User: The target is a DUF3006 domain-containing protein from Bacillaceae.

Target sequence: MCANKYVVDRFDDFFVVLFEKDNKANKLVILKDKFTINAKVGDLLEIHFNKEKSGYDFIALKEETDDAKQRLLDLIEGMKMHKN

Starting nanobody, numbered sequentially along the chain: QVKLEESGGGLVQAGGSLRLSCAASGSPVREYLVGWFRQAPGKEREFVADIIGPGGSTYYADSVKGRFTIYRDNYKNTVYLQMNSLKPEDTAVYYCNAVKVGARPNYWGQGTQVTVSS

The two are predicted to dock like this:
């Protein structure tokens, strides 16, 4: 079984360090030049290593994250306006 | 493929120092993120420090900043953890870990025991 869901741990000058969602001790390191997705520390990504292309396929789980964030923002905005 | 062998652990009095070594074979250590984790009895394995890339950028857990120094000798293919001002809470098995840039398998050493007595 291969883990393919990662959380962005940090950026340095040349690299992105990530850890597996379910095992923080397992790290993945990607050159910034190969990290072609717009992501921030803490973001959840699906990453597929593609031997045939000698690179990575990135899938942002932002729709799930953005949906959850948007639902929270909508709830907060409704509470703030007291549309009771 | 990389194989890791830790050494340098032992018994030391509080306030003392130890240097751990993580000797790598099979691949150049400069191609890896190499780090130290530690595990005390009954606790989860926790991050200590790591070093990455040709530039040797380092990162430390807050609990060890200013006391521990990680560094790399590319000619000896070895990563060191200098541990100063040791405290009883530093007592743990210390594990070396490596992951090659762009690759998934993390490699682990066998661990080396560090015991700090008061």
């Amino acid at each position: 079984m291969c883990a393919n869901k990662y959380v962005v741990d940090r950026f340095d000058d040349f690299f992105v360090v990530l850890f597996e969602k379910d095992n923080k001790a397992n790290k993945l390191v990607i050159l910034k030049d190969k990290f072609t997705i717009n992501a921030k520390v803490g973001d959840l990504l699906e990453i597929h290593f593609n031997k045939e292309k000698s690179g990575y396929d990135f899938i942002a789980l932002k729709e799930e994250t953005d949906d959850a964030k948007q639902r929270l923002l909508d709830l907060i905005e409704g509470m703030k306006m007291h549309k009771n | 493929q990389v194989k890791l062998e830790e050494s340098g652990g032992g018994l030391v009095q509080a306030g003392g120092s130890l240097r751990l070594s993580c000797a790598a074979s099979g691949s150049p250590v400069r191609e890896y993120l190499v780090g130290w984790f530690r595990q005390a009895p009954g606790k989860e394995r926790e991050f200590v420090a790591d070093i990455i890339g040709p530039g040797g950028s380092t990162y430390y857990a807050d609990s060890v900043k200013g006391r521990f120094t990680i560094y790399r000798d590319n000619y000896k293919n070895t990563v060191y953890l200098q541990m100063n001002s040791l405290k009883p809470e530093d007592t743990a098995v210390y594990y070396c870990n490596a992951v090659k840039v762009g690759a998934r398998p993390n490699y682990w050493g066998q661990g080396t025991q560090v015991t700090v007595s008061s």

Advisor: All structures and effects described here come from a prediction model rather than from measurement, and real binding may differ.

User: What happens if the nanobody takes the mutations I52G, G102S and N106G?

Advisor: Predicted binding is much weaker, and the complex can no longer be modelled reliably. In the starting design, Ile52 in CDR2 rests on the target's Phe15 and Val29. In CDR3, the backbone of Gly102 hydrogen-bonds to target Val29 and Tyr56, and Asn106 to the backbone of target Lys27. Any of the mutations could be responsible, so the starting design remains the incumbent, the best so far.

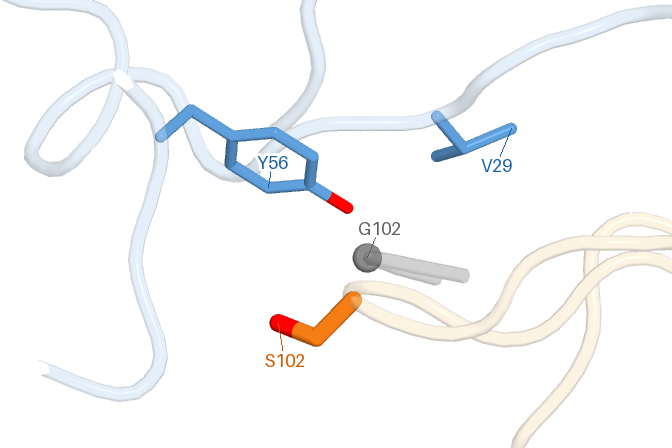
G102S beside target Val29 and Tyr56, with the old side chain gray, the new one orange and the target's residues blue. In every panel, a dashed line is a polar contact in that particular model; the description keeps to bonds found in a majority of the models.

User: What does G55R do?

Advisor: It is predicted to bind better and becomes the incumbent. Gly55 in CDR2 has no consistent contact, while the much longer arginine just grazes the target's Phe14. So light a touch does not really explain the gain.

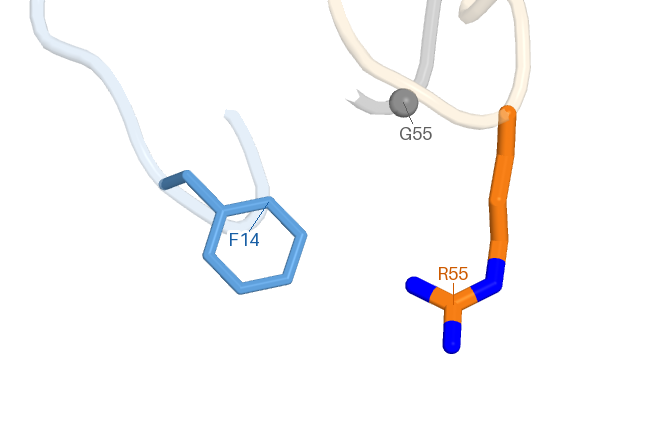
G55R with target Phe14.

User: With Arg55 in place, how do Y59F and V99P fare?

Advisor: The calculation strongly disfavors them and finds no dependable binding mode. Tyr59 in CDR2 normally lies against target Arg10, and Val99 in CDR3 against target Lys27. Phenylalanine lacks the tyrosine's hydroxyl, and proline constrains the backbone and removes its amide hydrogen. Either could matter, and neither is kept.

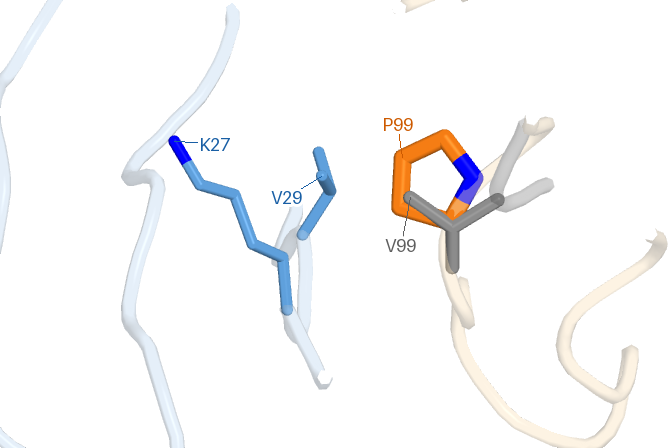
V99P near target Lys27 and Val29.

User: And V101L?

Advisor: Predicted binding is reduced, so valine stays. Val101 in CDR3 sits among the target's Phe15, Val29 and Leu31, whereas leucine meets Phe15 and Val29 but loses Leu31. Both side chains are hydrophobic, which suggests that the compact, branched shape of valine fits this patch better.

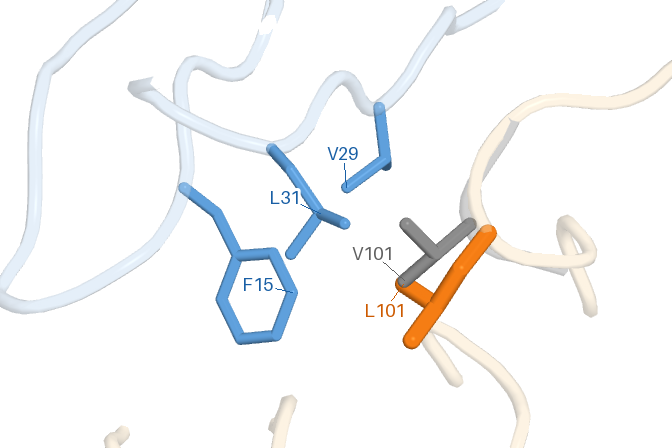
V101L with target Phe15, Val29 and Leu31.

User: What about D50W together with Y59E?

Advisor: This pair is predicted to be highly deleterious and is dropped. The nanobody's placement becomes uncertain. In the incumbent, Asp50 in CDR2 forms a salt bridge with target Arg10, the same residue that Tyr59 leans on. Bulky tryptophan cannot make that bridge, and a glutamate at 59 apparently does not make up for the combined changes.

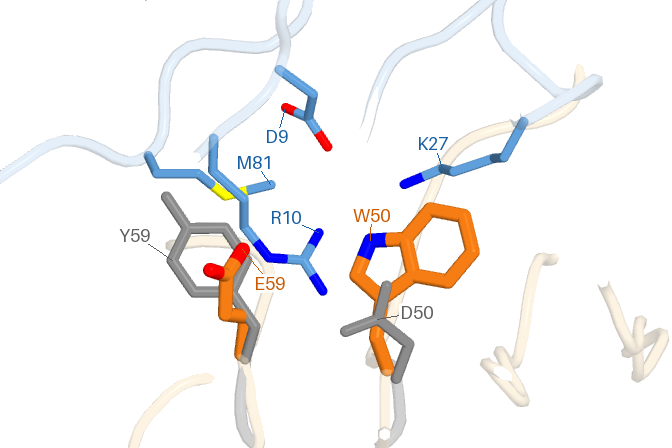
D50W and Y59E laid onto the earlier design's pose, with target Asp9, Arg10, Lys27 and Met81.

User: What does N106G do on its own?

Advisor: It is predicted to be about neutral, and the incumbent keeps Asn106. Glycine gives up both the contact with target Asn26 and the hydrogen bond to the backbone of target Lys27. Meanwhile the nanobody's Arg104 settles against target Leu28, which may compensate. This mutation alone therefore does not account for the loss in the first step.

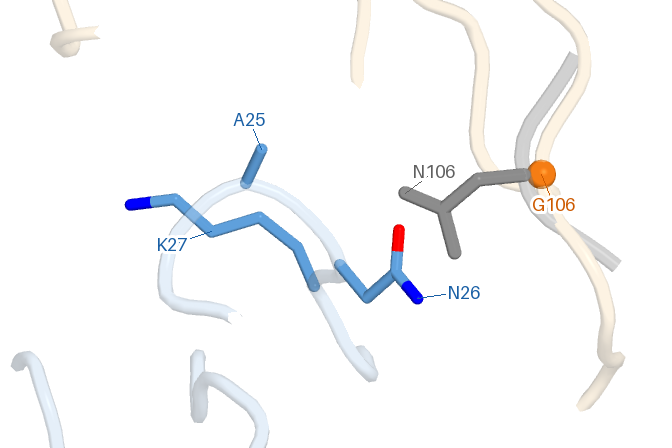
N106G beside target Ala25, Asn26 and Lys27.

User: How does I52E fare?

Advisor: Predicted binding is far weaker, with no trustworthy model of the complex, so Ile52 stays. The mutation puts a carboxylate where isoleucine covers the target's Phe15 and Val29. Burying a charge against nonpolar side chains is costly, and nearby target Asp12 may repel it as well. As a lone mutation, it points directly to the importance of position 52.

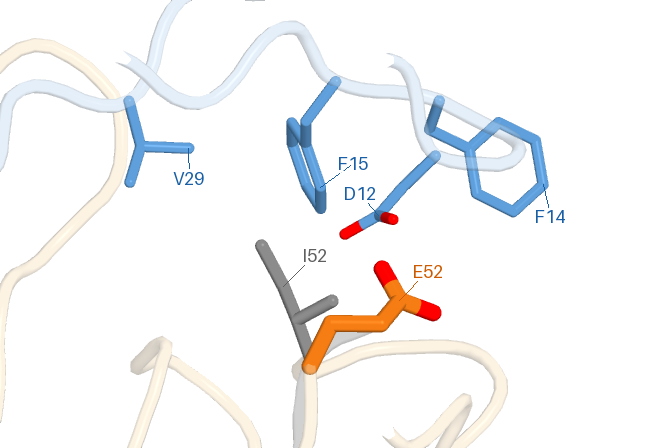
I52E with target Asp12, Phe14, Phe15 and Val29.

User: What if CDR2 takes I52K, G53P and S57A?

Advisor: That variant is predicted to bind much worse and is set aside, with no convincing arrangement of the two proteins. Lysine again brings a charge to the hydrophobic contact of Ile52, a plausible cause. However, Gly53 and Ser57, which only brush target Phe15 and Asp12 respectively, change too, and proline could distort the loop.

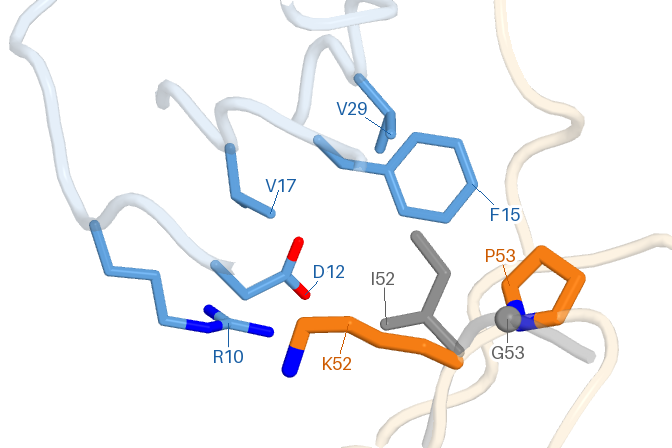
I52K and G53P with target Arg10, Asp12, Phe15, Val17 and Val29.

User: What comes of L33F with D50E?

Advisor: Predicted binding is sharply reduced, and the incumbent stands. No reliable complex emerges. Leu33 in CDR1 nestles against target Val17, Lys27 and Val29, where a rigid aromatic ring may not fit. Glutamate keeps the charge of Asp50, but its extra length could misalign the salt bridge to target Arg10. This step cannot separate the two effects.

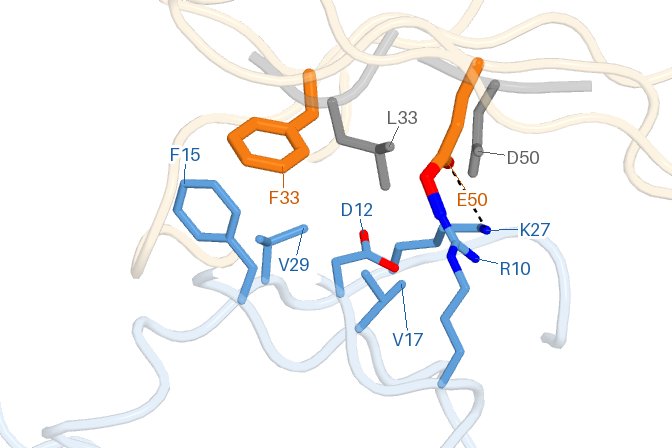
L33F and D50E with target Arg10, Asp12, Phe15, Val17, Lys27 and Val29.

User: What is the effect of V99Q?

Advisor: It is strongly disfavored by the calculation, which can no longer place the nanobody with confidence. Val99, which is retained, lies against target Lys27. Although lysine ends in a charge, its stem is hydrocarbon, and a short nonpolar neighbor probably suits that stem better than the longer, polar glutamine.

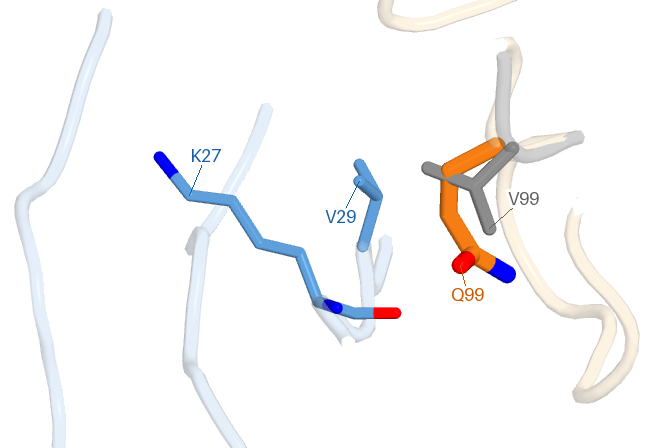
V99Q near target Lys27 and Val29.

User: And the combination of P28L, L33M and G56D?

Advisor: Predicted binding is essentially unchanged, so none is carried forward. The nanobody's positions 28 in CDR1 and 56 in CDR2 make no lasting contact before or after. Flexible, nonpolar Met33 meets target Val17, Lys27 and Val29 just as leucine does. Elsewhere, Arg55 rests more fully on target Phe14, while Val101 loses target Leu31.

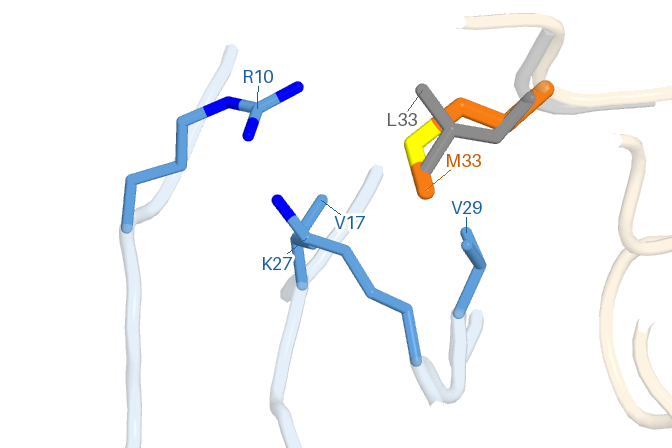
L33M with target Arg10, Val17, Lys27 and Val29.

User: How do L33I, Y59L and N106H do together?

Advisor: They are predicted to be very deleterious, leave the binding mode unresolved and are discarded. Isoleucine branches closer to the backbone than Leu33, which may spoil the fit near target Val29. Leucine at 59 removes the ring lying against target Arg10, and histidine replaces the amide that bonds to the target's Lys27 backbone. That bond seems dispensable, given N106G, but histidine adds bulk, so all three remain suspects.

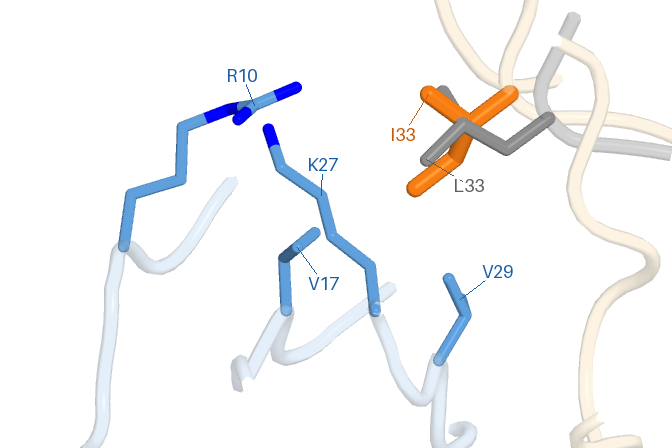
L33I with target Arg10, Val17, Lys27 and Val29.

User: What about D50Y and V101A?

Advisor: The nanobody is predicted to bind far worse, and the incumbent is unchanged. The models give no credible complex. Tyrosine lacks the charge that pairs Asp50 with target Arg10, and alanine offers less surface than Val101 to target Phe15, Val29 and Leu31. Both are plausible losses, in unknown proportion.

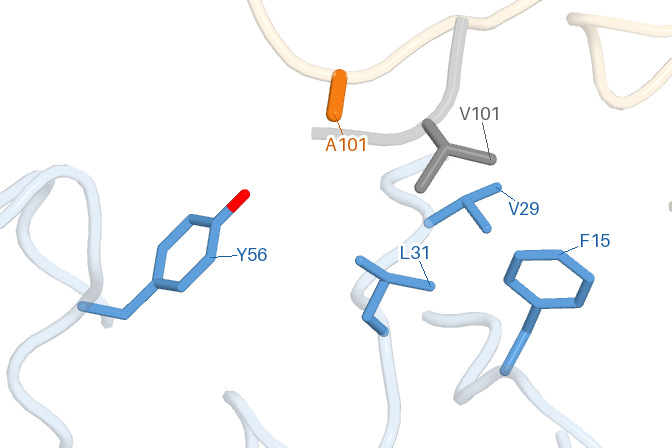
V101A laid onto the earlier design's pose, with target Phe15, Val29, Leu31 and Tyr56.

User: What does G102W do?

Advisor: Predicted binding is weaker, so Gly102 stays. Tryptophan preserves the backbone hydrogen bond with target Val29, lies against the target's Ile30, Lys34, Gly55 and Tyr56, and hydrogen-bonds to the backbone of target Ser54. The nanobody's Pro54 also gains target Phe14. These added contacts do not explain the decline; perhaps the loop adopts this shape more easily with glycine.

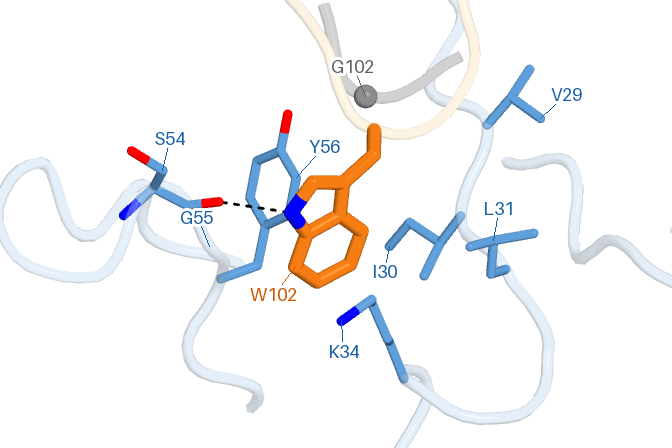
G102W with target Val29, Ile30, Leu31, Lys34, Ser54, Gly55 and Tyr56.

User: How do G53V and S57N fare?

Advisor: Predicted binding is improved, and this variant becomes the incumbent. Where Ser57 only skims target Asp12, asparagine rests against it and hydrogen-bonds to target Asp13, a natural role for an amide beside an acidic loop. Val53 makes no persistent contact. Arg55 now leans on target Phe14 and Phe15, while Ile52 loses target Val29 and Val101 loses target Leu31. The new hydrogen bond is an appealing explanation, but neither mutation is tested alone.

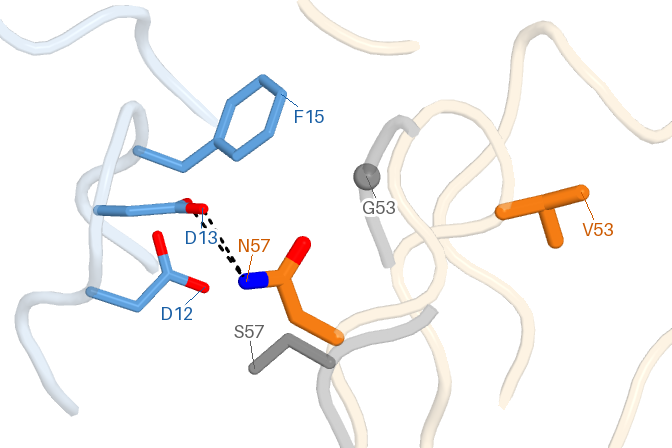
S57N and G53V with target Asp12, Asp13 and Phe15.

User: On that background, what do Y59I and V99S do?

Advisor: The calculation heavily disfavors the pair, and neither is kept. With no well-defined complex, only the old contacts offer clues. Isoleucine takes away the aromatic face beside target Arg10, and serine puts a small polar group against the stem of target Lys27. The result agrees with V99Q, though Y59I could contribute just as much.

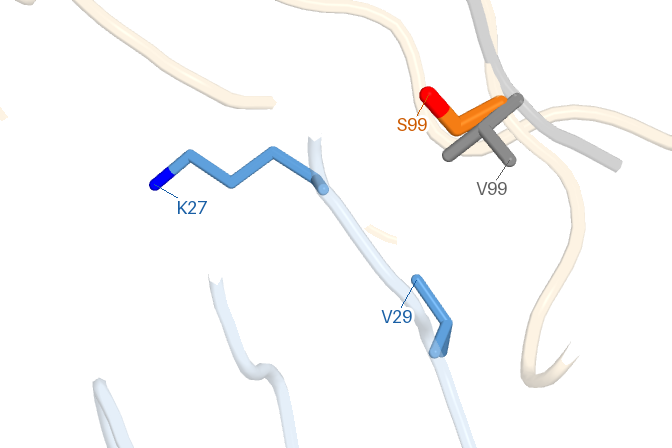
V99S laid onto the earlier design's pose, with target Lys27 and Val29.

User: What happens with I52L, V53G and A103E?

Advisor: Predicted binding is stronger, making this the new incumbent, with position 53 back to glycine. Leu52 reaches both target Phe15 and Val29, where isoleucine in the previous incumbent meets only Phe15. Gly53 again brushes target Phe15, and Pro54 moves onto that ring as Arg55 leaves target Phe14 and Phe15. In CDR3, Glu103 only grazes target Leu28, as alanine does. Better coverage of the hydrophobic patch may explain the gain, but the credit belongs to the set.

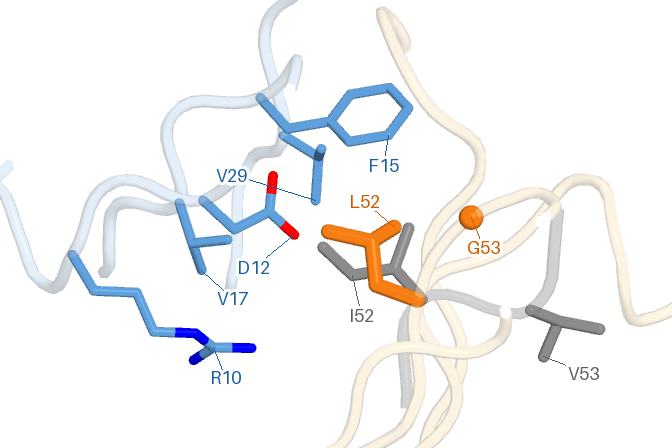
I52L and V53G with target Arg10, Asp12, Phe15, Val17 and Val29.

User: From there, what does G53R do?

Advisor: It is predicted to bind much worse, so Gly53 is retained. Arginine makes only the same faint contact with target Phe15, but the nanobody shifts on the target and Asn57 loses its hydrogen bond to target Asp13. Since valine is accommodated here in an earlier incumbent, the trouble may be arginine's length or charge, or its fit alongside Leu52.

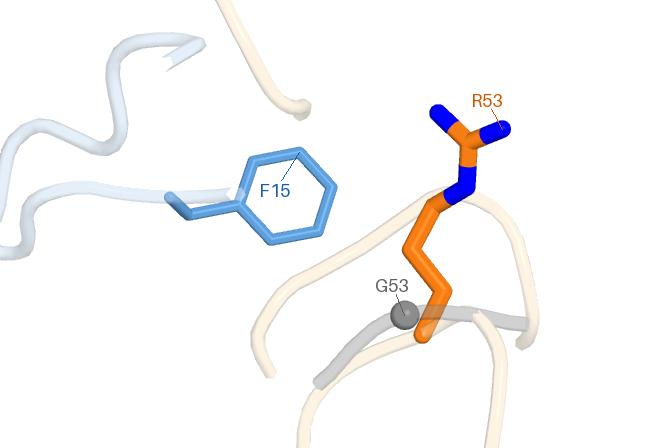
G53R with target Phe15.

User: And D50S with Y59R?

Advisor: Predicted binding is greatly reduced, and the incumbent holds. Ser50 hardly reaches target Arg10, so the salt bridge is gone. Arg59 still lies against that arginine, but now sets one positive charge close to another. Trading attraction for repulsion probably explains the loss, though the share of each mutation is unknown.

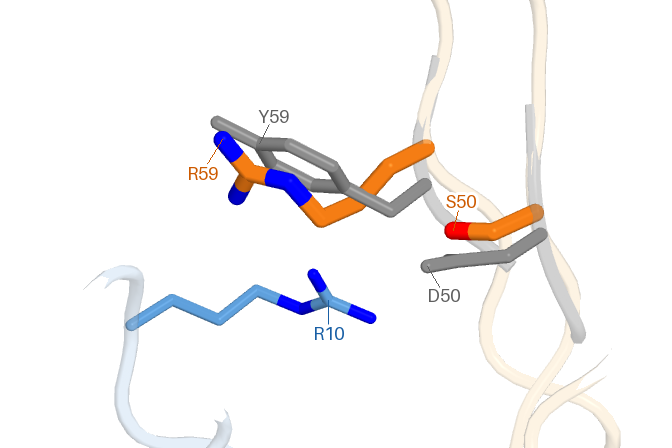
Y59R and D50S with target Arg10.

User: Which design is best overall?

Advisor: It is the one carrying I52L, G55R, S57N and A103E. It is predicted to bind far better than the starting nanobody, with moderate confidence in the modelled interface. In that model, Arg55 forms a salt bridge with target Asp13, and Arg104 rests on target Phe49.

Its sequence is: QVKLEESGGGLVQAGGSLRLSCAASGSPVREYLVGWFRQAPGKEREFVADILGPRGNTYYADSVKGRFTIYRDNYKNTVYLQMNSLKPEDTAVYYCNAVKVGERPNYWGQGTQVTVSS

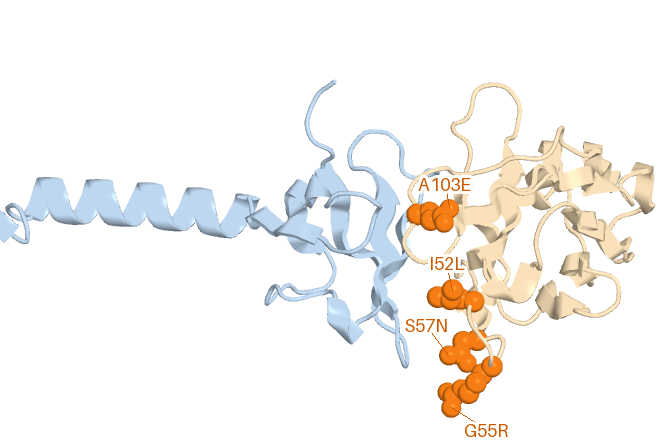
The whole final complex, with the target pale blue, the nanobody pale orange and side chains that differ from the start as orange spheres.

User: So what does this target want from a binder?

Advisor: The predictions favor well-fitted aliphatic side chains over the target's Phe15, Val29 and the stem of Lys27. That means leucine or isoleucine at nanobody position 52, valine at 99 and 101, and leucine at 33, where methionine also seems tolerated. Glycine is preferred at 102, whose backbone pairs with the target's strand at Val29.

Around that core, they favor Arg55 and Asn57 facing the acidic loop at target Asp13, and Asp50 and Tyr59 meeting target Arg10. Every variant that alters 50 or 59 is predicted to bind much worse, although neither position is ever changed alone. The side chain of Asn106 appears less important.

The calculation disfavors charge at 52, polar residues at 99, leucine at 101, tryptophan at 102 and arginine at 53. A positive charge beside target Arg10 also looks best avoided.